Shaping a Minibinder to a Thiol-Specific Antioxidant Protein

The target is an alkyl hydroperoxide reductase subunit C/thiol-specific antioxidant domain-containing protein from unclassified Deltaproteobacteria: MASRLTIGNKARDFRLKTPWDAEMGFYDAVGNNPAVLIFLRYYGCPVCQMEMAKIKQDIELVGKKGGRVFVVLQSPPETIAALITRDDFPFTIICDPEGKVFQLYGVEAGGIFKYLHPAGLVAAIRAVNRGFRHGKFEGKETQLPAAFAMTGDKLIKYSRYGKNIGDMPPLSQMIIGI

The starting binder has 75 residues: SNELEKMKKYLEKQEKELKQMLRERLGPEAYELAAELVKDYVNKQFYYFSKGEISAEKIEEFIKMAKEMIIKEFP

Predicted complex (target, then binder):
């Protein structure tokens, strides 16, 4: 597991796998623009579906800064392509079923106390109450979320390692410094 | 084993209480899904308790927190 990234560190480059496009480098995809990189768990998770819907709703806040949003999931590309289309989300979905990008950013599977913390249960109930439904389990069930925002030179301006499976701040909070 | 049986009965009671709280606060479709999440959550608590990886005191703390958070989240 690589060390965690904090404000002032440089975001790490990697090869991004997507459901619909050829592999490319993350730095190449970002170019000289601001970026938001969000680690969720897997698409079948209702909490993740709810977070992706919230990102979609608020994505113009990032667009106003000239930036792009990237979401990393443990789901393989074929799972995503079977369930949604290219146009369902305005952000880039990165598929990391082997956990290599998660490891590179120090985004760990949590210990049992973080996994068993009731905030995760309540987040899941909130998601199903809002109409999201559990699908296929993929990757590590104890995987925790994380969020990063960076300027075009890849300098981290926001860093959050989730305290539980439901710990994801709003997009507006992430982009204050970019 | 006596400790395991006591914890099992405690969690069965807590599952029923949590489900009743959610039944009072959610619509019927959302309730059915939330009830399954509660059942799974309680089963996980017991599983890790039976392996000696979480204490009875911590489980009681988490259950109390869950109830408080449900009241706050779904008034």
């Amino acid at each position: 597991m690589a060390s965690r990234l904090t404000i002032g560190n440089k975001a790490r480059d990697f090869r991004l796998k997507t459901p619909w496009d050829a592999e490319m480098g993350f730095y190449d995809a970002v170019g000289n623009n601001p970026a938001v990189l969000i680690f969720l768990r897997y698409y079948g998770c209702p909490v993740c579906q709810m977070e992706m819907a919230k990102i979609k709703q608020d994505i113009e806040l990032v667009g106003k800064k000239g930036g792009r949003v990237f979401v990393v999931l443990q789901s393989p590309p074929e799972t995503i392509a079977a369930l949604i289309t290219r146009d369902d989300f305005p952000f880039t979905i990165i598929c990391d079923p082997e956990g290599k990008v998660f490891q590179l950013y120090g985004v760990e599977a949590g210990g049992i106390f973080k996994y068993l913390h009731p905030a995760g249960l309540v987040a899941a109930i909130r998601a199903v109450n809002r109409g999201f439904r559990h699908g296929k389990f993929e990757g590590k069930e104890t995987q925790l979320p994380a969020a990063f925002a960076m300027t075009g030179d890849k300098l981290i301006k926001y860093s959050r390692y989730g305290k539980n499976i439901g710990d994801m701040p709003p997009l507006s909070q992430m982009i204050i410094g970019i | 084993s006596n400790e395991l049986e006591k914890m099992k009965k405690y969690l069965e009671k807590q599952e029923k209480e949590l489900k009743q709280m959610l039944r009072e606060r959610l619509g019927p479709e959302a309730y059915e899904l939330a009830a399954e999440l509660v059942k799974d959550y309680v089963n996980k608590q017991f599983y890790y308790f039976s392996k000696g990886e979480i204490s009875a005191e911590k489980i009681e703390e988490f259950i109390k927190m869950a109830k408080e958070m449900i009241i706050k989240e779904f008034p």

The site is a largely helical, hydrophobic stretch of the target from Ile112 to Arg133. Residues numbered in that range are the target's, and all lower numbers are the binder's. The binder engages it mainly through its second and third helices. All structures and binding effects described here are computed predictions, not laboratory measurements. Each variant is built on the best design so far, the incumbent, and compared with it.

The first variant has asparagine in place of Gln45 and leucine in place of Phe62, and computed binding holds level. The shorter Asn45, on the second helix, loses a hydrogen bond to the Leu116 backbone. Leu62, on the third, gives up Phe113 and His117. New contacts from Lys58 to Phe113 and Ala66 to Pro118 may compensate. Neither mutation is kept.

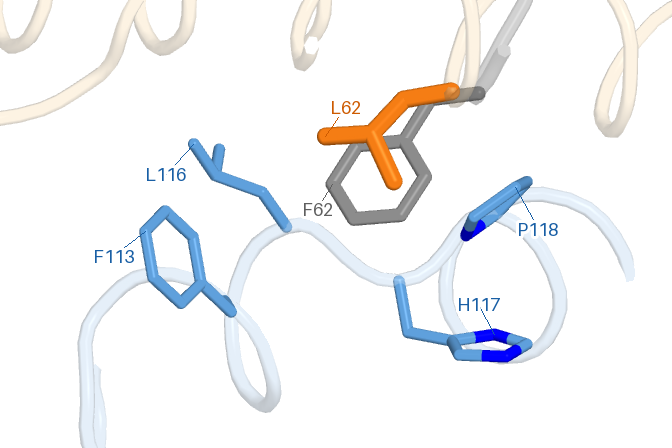
Leucine (orange) in place of Phe62 (gray), with target residues Phe113, Leu116, His117 and Pro118 in blue. Throughout, dashed lines are the polar contacts of just the one model drawn; the text goes by what most predictions agree on, which may be fewer bonds.

Valine in place of Leu26, with asparagine in place of Glu29, leaves predicted binding about the same. Val26, in a loop, rests against Asn129, and the Gly27 backbone gains a hydrogen bond to that residue. Neutral Asn29 cannot maintain the salt bridge to Arg133, so the variant trades one polar interaction for another. The incumbent stays.

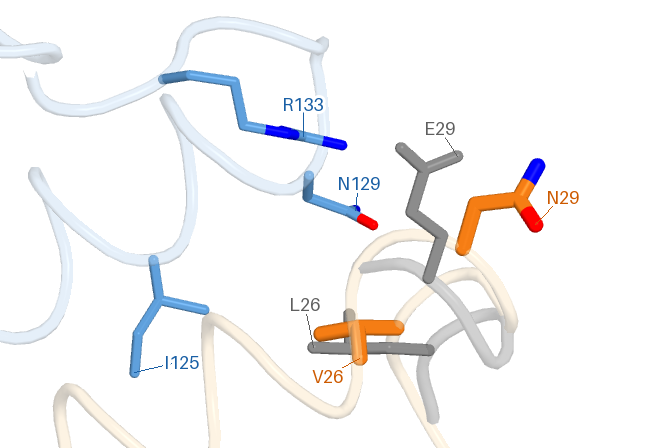
Valine for Leu26 and asparagine for Glu29, near Ile125, Asn129 and Arg133.

Tyrosine in place of Phe62 and aspartate in place of Glu73 are predicted to be tolerated, without advantage, and are set aside. The tyrosine hydrogen bonds to the backbone of Phe113, where phenylalanine made a nonpolar contact. Asp73, on the third helix, retains the charge needed to pair with Arg126.

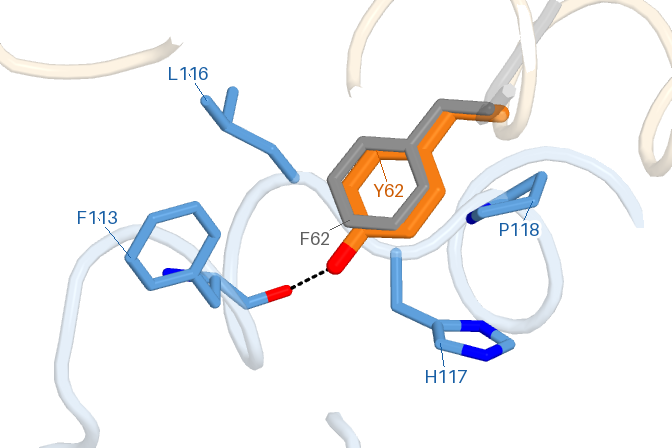
Tyrosine for Phe62, with Phe113, Leu116, His117 and Pro118.

With tryptophan in place of Tyr41 and lysine in place of Gln45, the design scores alongside the incumbent, which remains. Both new second-helix residues preserve hydrogen bonds to the Leu116 backbone. The larger ring still covers Pro118 and Leu121 but no longer packs against Leu116.

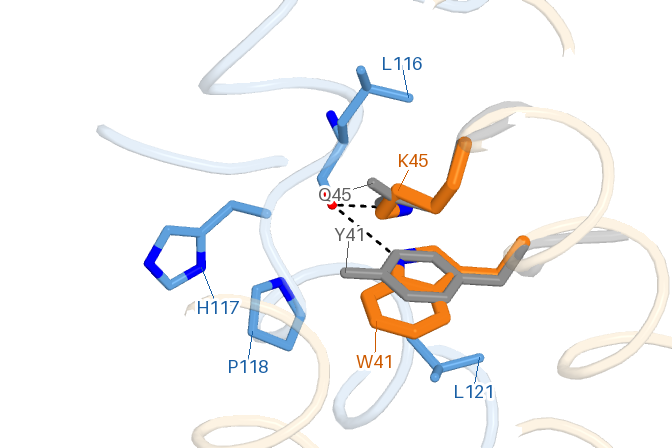
Tryptophan for Tyr41 and lysine for Gln45, beside Leu116, His117, Pro118 and Leu121.

Glutamine in place of Glu29 and isoleucine in place of Gln45 make no appreciable difference to computed binding. The Arg133 salt bridge disappears, and the branched isoleucine only grazes Leu116, with no hydrogen bond. Both polar interactions therefore appear dispensable. The pair is not retained.

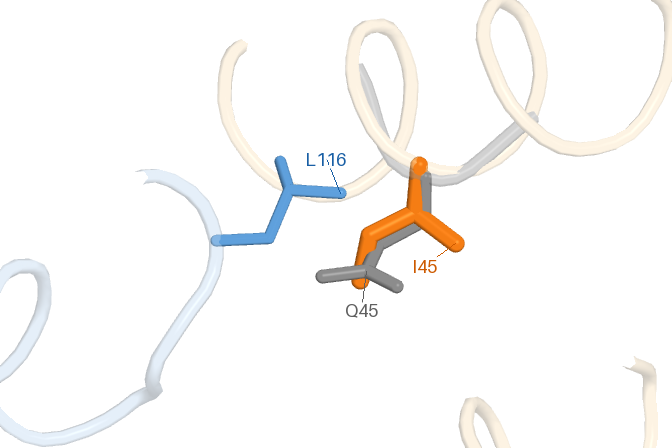
Isoleucine for Gln45, next to Leu116.

Next come serine in place of Ala30 and isoleucine in place of Glu53, and predicted binding is essentially unchanged. The serine hydroxyl adds a hydrogen bond to Asn129, and Ile53 reaches from its loop to Ile112, while Tyr48 loses Tyr115. An exposed hydrogen bond often gains little because it replaces one with water. The incumbent stands.

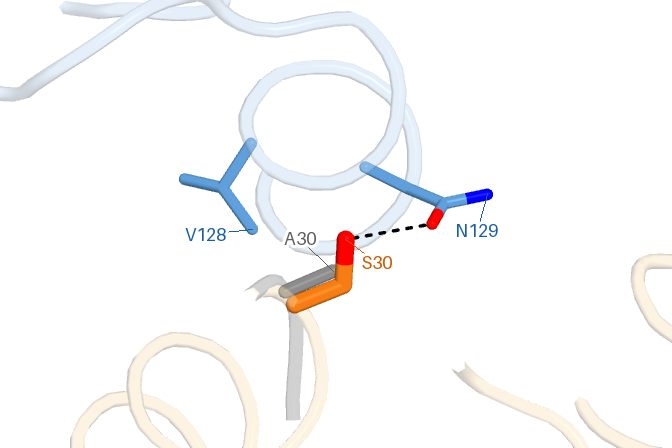
Serine for Ala30, near Val128 and Asn129.

A variant with phenylalanine in place of Met65 and serine in place of Glu73 scores level and is also left behind. The rigid ring scarcely reaches Pro118, whereas flexible methionine lay against both it and His117. Ser73 leaves Val122 and exchanges the Arg126 salt bridge for a hydrogen bond, suggesting that charge is optional here.

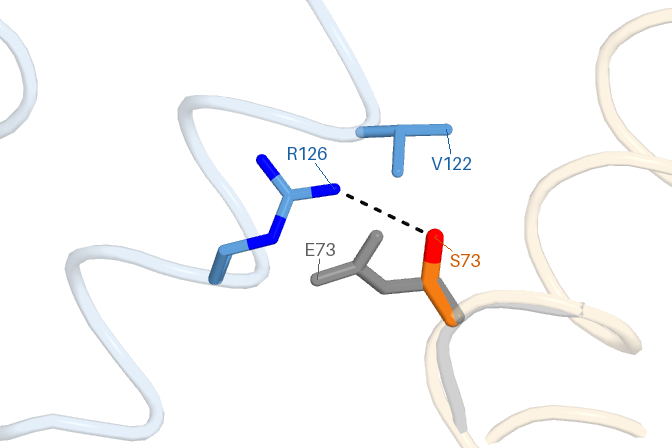
Serine for Glu73, with Val122 and Arg126.

Tryptophan in place of Tyr41, now with histidine in place of Tyr48, is expected neither to help nor to hurt. Trp41 again bonds to the Leu116 backbone. The smaller His48, further along the second helix, keeps Ile112 and Leu116 but loses Tyr115, while Ile54 picks up Leu116. The starting design is still the incumbent.

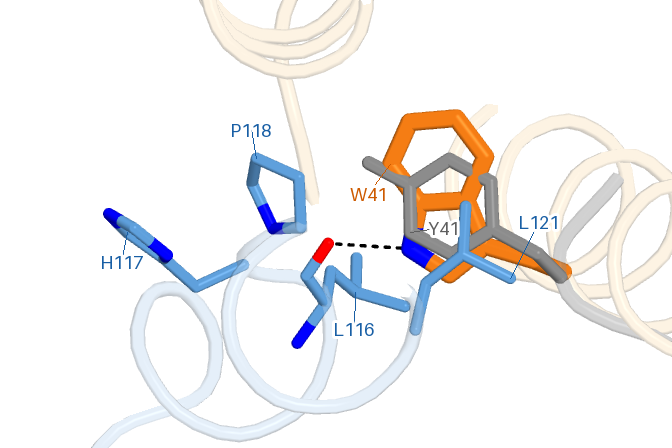
Tryptophan for Tyr41, among Leu116, His117, Pro118 and Leu121.

Alanine in place of Leu33 and alanine in place of Lys72 make predicted binding much stronger. The contacts do not explain the gain: Ala33, on the second helix, meets Val128 and Arg133 just as leucine did, and position 72, on the third, has no stable contact in either form. Alanine may relieve crowding or stabilize the helices. Both mutations enter the new incumbent.

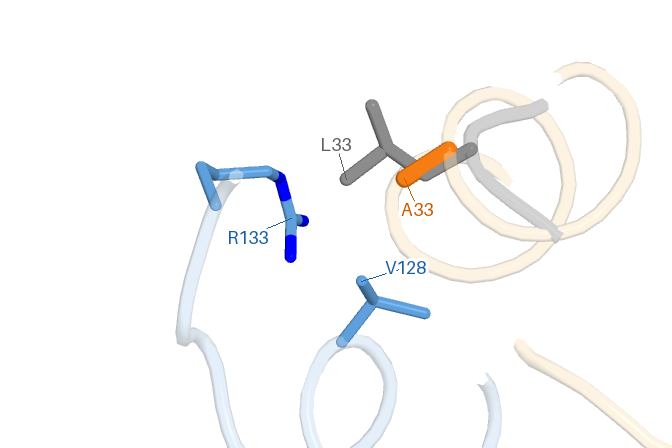
Alanine for Leu33, facing Val128 and Arg133.

When tryptophan in place of Tyr41 is combined with leucine in place of Gln45, computed binding goes up, and both are carried forward. Trp41 keeps the backbone hydrogen bond and covers Pro118 and Leu121. Leu45 gives up its predecessor's hydrogen bond and offers Leu116 a wholly nonpolar partner, while Tyr48 loses Tyr115 and Met65 loses His117. Tryptophan brought no gain in earlier pairings, so the benefit may depend on leucine or on the alanines now present.

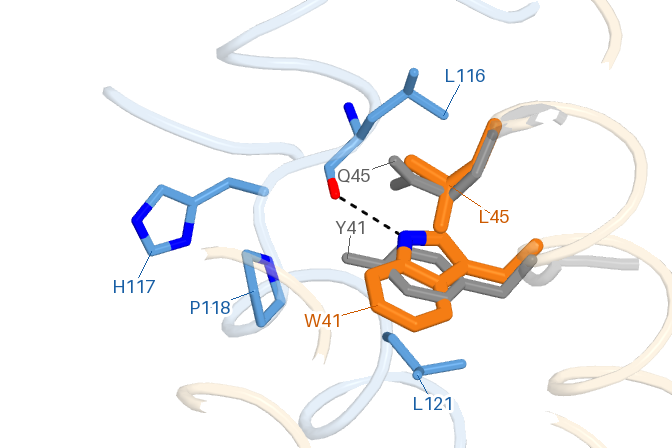
Tryptophan for Tyr41 and leucine for Gln45, against Leu116, His117, Pro118 and Leu121.

Lysine in place of Leu45 and valine in place of Met69 are predicted to be damaging, and are dropped. Lys45 restores the bond to the Leu116 backbone but puts a charge beside hydrophobic surface. The short Val69, on the third helix, retains Val122 and loses Pro118 and Ala119. Either change could be responsible.

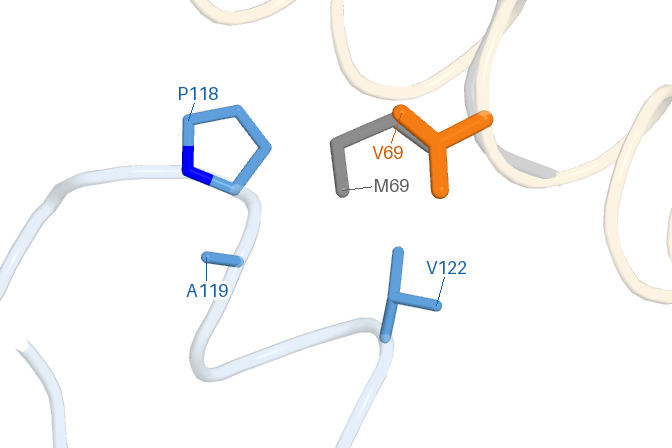
Valine for Met69, near Pro118, Ala119 and Val122.

With asparagine in place of Gln14 and leucine in place of Ala33, the design scores below the incumbent and is discarded. Position 14, on the first helix, makes no lasting target contact. Leu33 again meets Val128 and Arg133, but Leu26 loses Asn129. This supports a preference for a small residue at 33, although asparagine, a poor helix former, could also contribute.

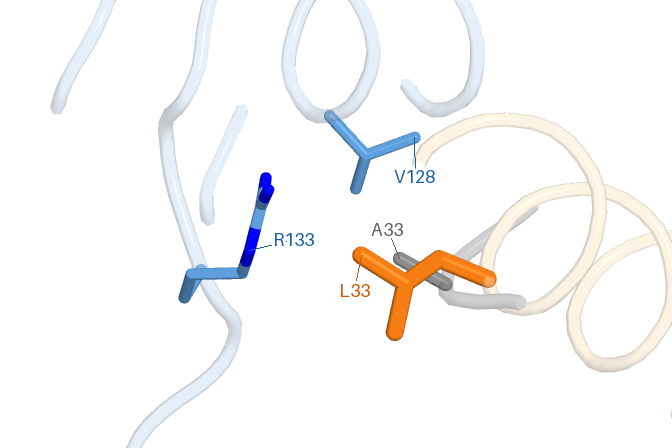
Leucine for Ala33, opposite Val128 and Arg133.

Phenylalanine in place of Leu26 and isoleucine in place of Ala30 send computed binding down. Both larger side chains contact Asn129, Phe26 also reaches Ile125, and Glu29 regains its salt bridge. However, Leu22 loses Ile125, Glu73 loses packing against Arg126, and Phe74 loses Asn129. The combined bulk plausibly displaces its neighbors. The incumbent is unchanged.

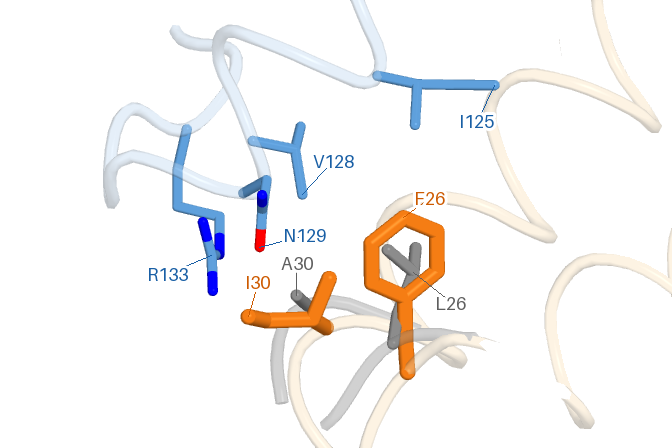
Phenylalanine for Leu26 and isoleucine for Ala30, with Ile125, Val128, Asn129 and Arg133.

Valine in place of Glu29 and serine in place of Met69 have little predicted effect and are not adopted. Position 29 only brushes Arg133, before and after. Ser69 loses Pro118 and Ala119 just as valine did, so that loss alone seems not to explain the earlier decline. Suspicion shifts to replacing Leu45, or to valine's branched shape.

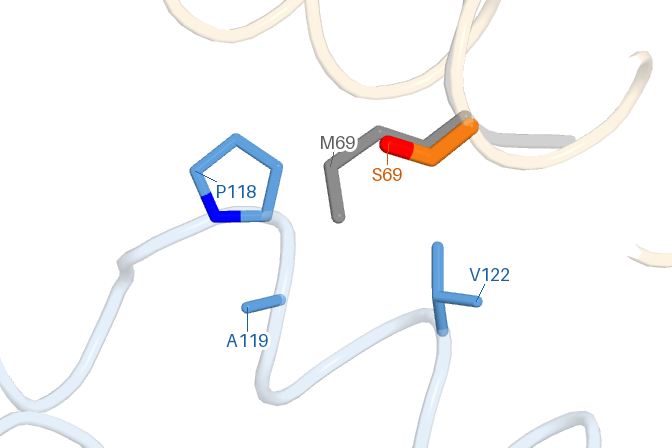
Serine for Met69, near Pro118, Ala119 and Val122.

Computed binding stays steady with glutamine in place of Ala30 and tyrosine in place of Phe62. Gln30 lies against Asn129, showing that this position can accept a longer, flexible side chain. Tyr62 repeats its hydrogen bond to the Phe113 backbone, again with no overall gain. Neither is kept.

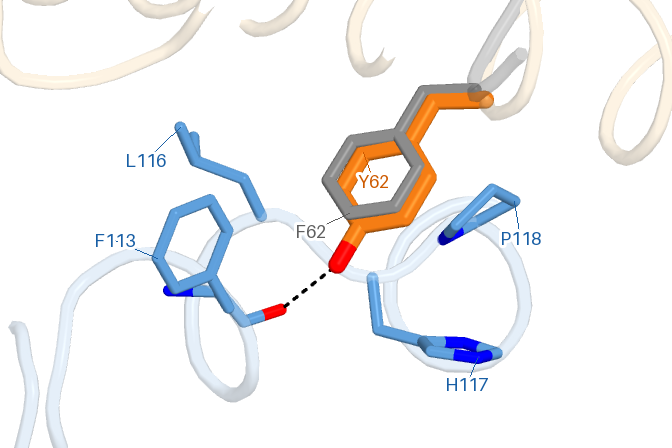
Tyrosine for Phe62, beside Phe113, Leu116, His117 and Pro118.

Histidine in place of Tyr48, together with methionine in place of Ile54, is expected to help, and this variant becomes the incumbent. His48 keeps Ile112 but releases Leu116, against which Trp41 now packs. Met54 holds the loop's contact with Phe113, joined by Lys58. A smaller ring and a more flexible chain may let this end settle better. Histidine brought no gain in its earlier pairing, but methionine's contribution is not isolated.

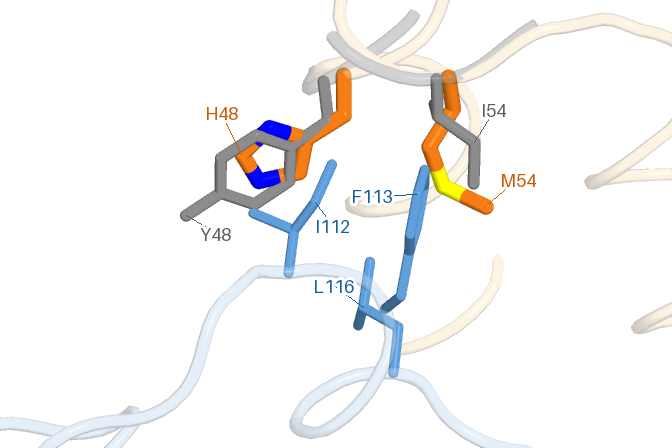
Histidine for Tyr48 and methionine for Ile54, with Ile112, Phe113 and Leu116.

Glutamine in place of Glu53 and glutamate in place of Ile70 leave computed binding much as it was. Both lie at the margins: Gln53 skims Ile112 and Phe113, and Glu70 approaches Arg126 without forming a salt bridge. Met65 regains His117 while Glu73 loses Val122. The incumbent is retained.

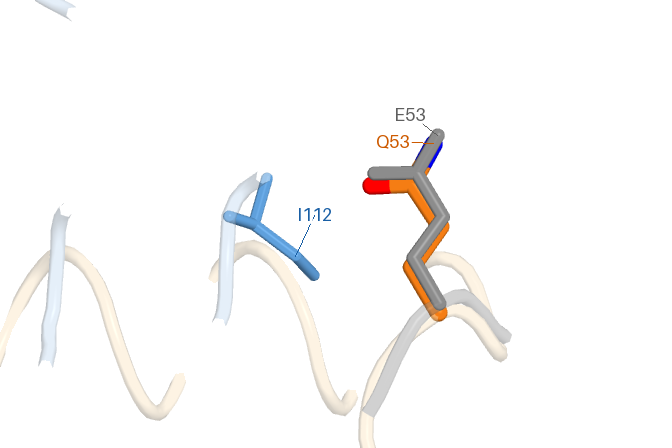
Glutamine for Glu53, near Ile112.

The best design carries Ala33, Trp41, Leu45, His48, Met54 and Ala72. It has a confidently modelled interface and scores far above the starting binder: SNELEKMKKYLEKQEKELKQMLRERLGPEAYEAAAELVKDWVNKLFYHFSKGEMSAEKIEEFIKMAKEMIIAEFP

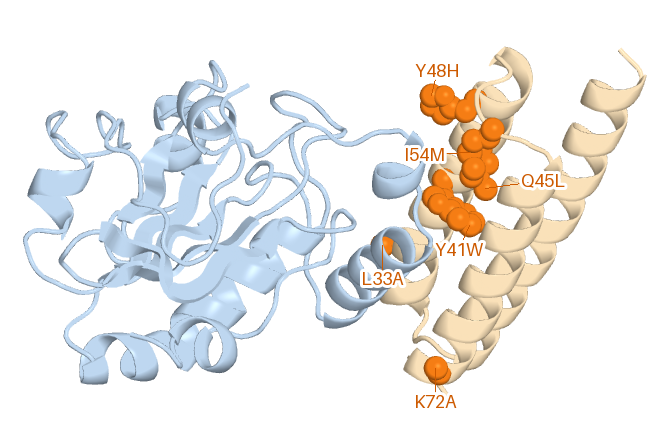
The final complex, with the target pale blue, the binder pale orange and the mutated side chains as orange spheres.

For this target, the predictions favor close, mostly nonpolar packing. Trp41, Leu45 and an aromatic residue at 62 surround Leu116, with the tryptophan also bonding to its backbone and covering Pro118 and Leu121. His48 and Met54 meet Ile112 and Phe113, Lys44 hydrogen bonds to Tyr115, and Met65 and Met69 lie against Pro118. Leu22, Ala34, Leu37 and Phe74 enclose Ile125, although these positions were never varied. Alanine is preferred at 33, opposite Val128 and Arg133, and accompanies alanine at 72 in the largest predicted gain.

The predictions discourage enlarging 26 and 30 together, restoring leucine at 33 alongside Asn14, and pairing Lys45 with Val69. Salt bridges to Arg126 and Arg133 appear optional, and extra hydrogen bonds from 30 or 62 bring no evident benefit. Because the mutations came in pairs, these preferences are best applied as combinations.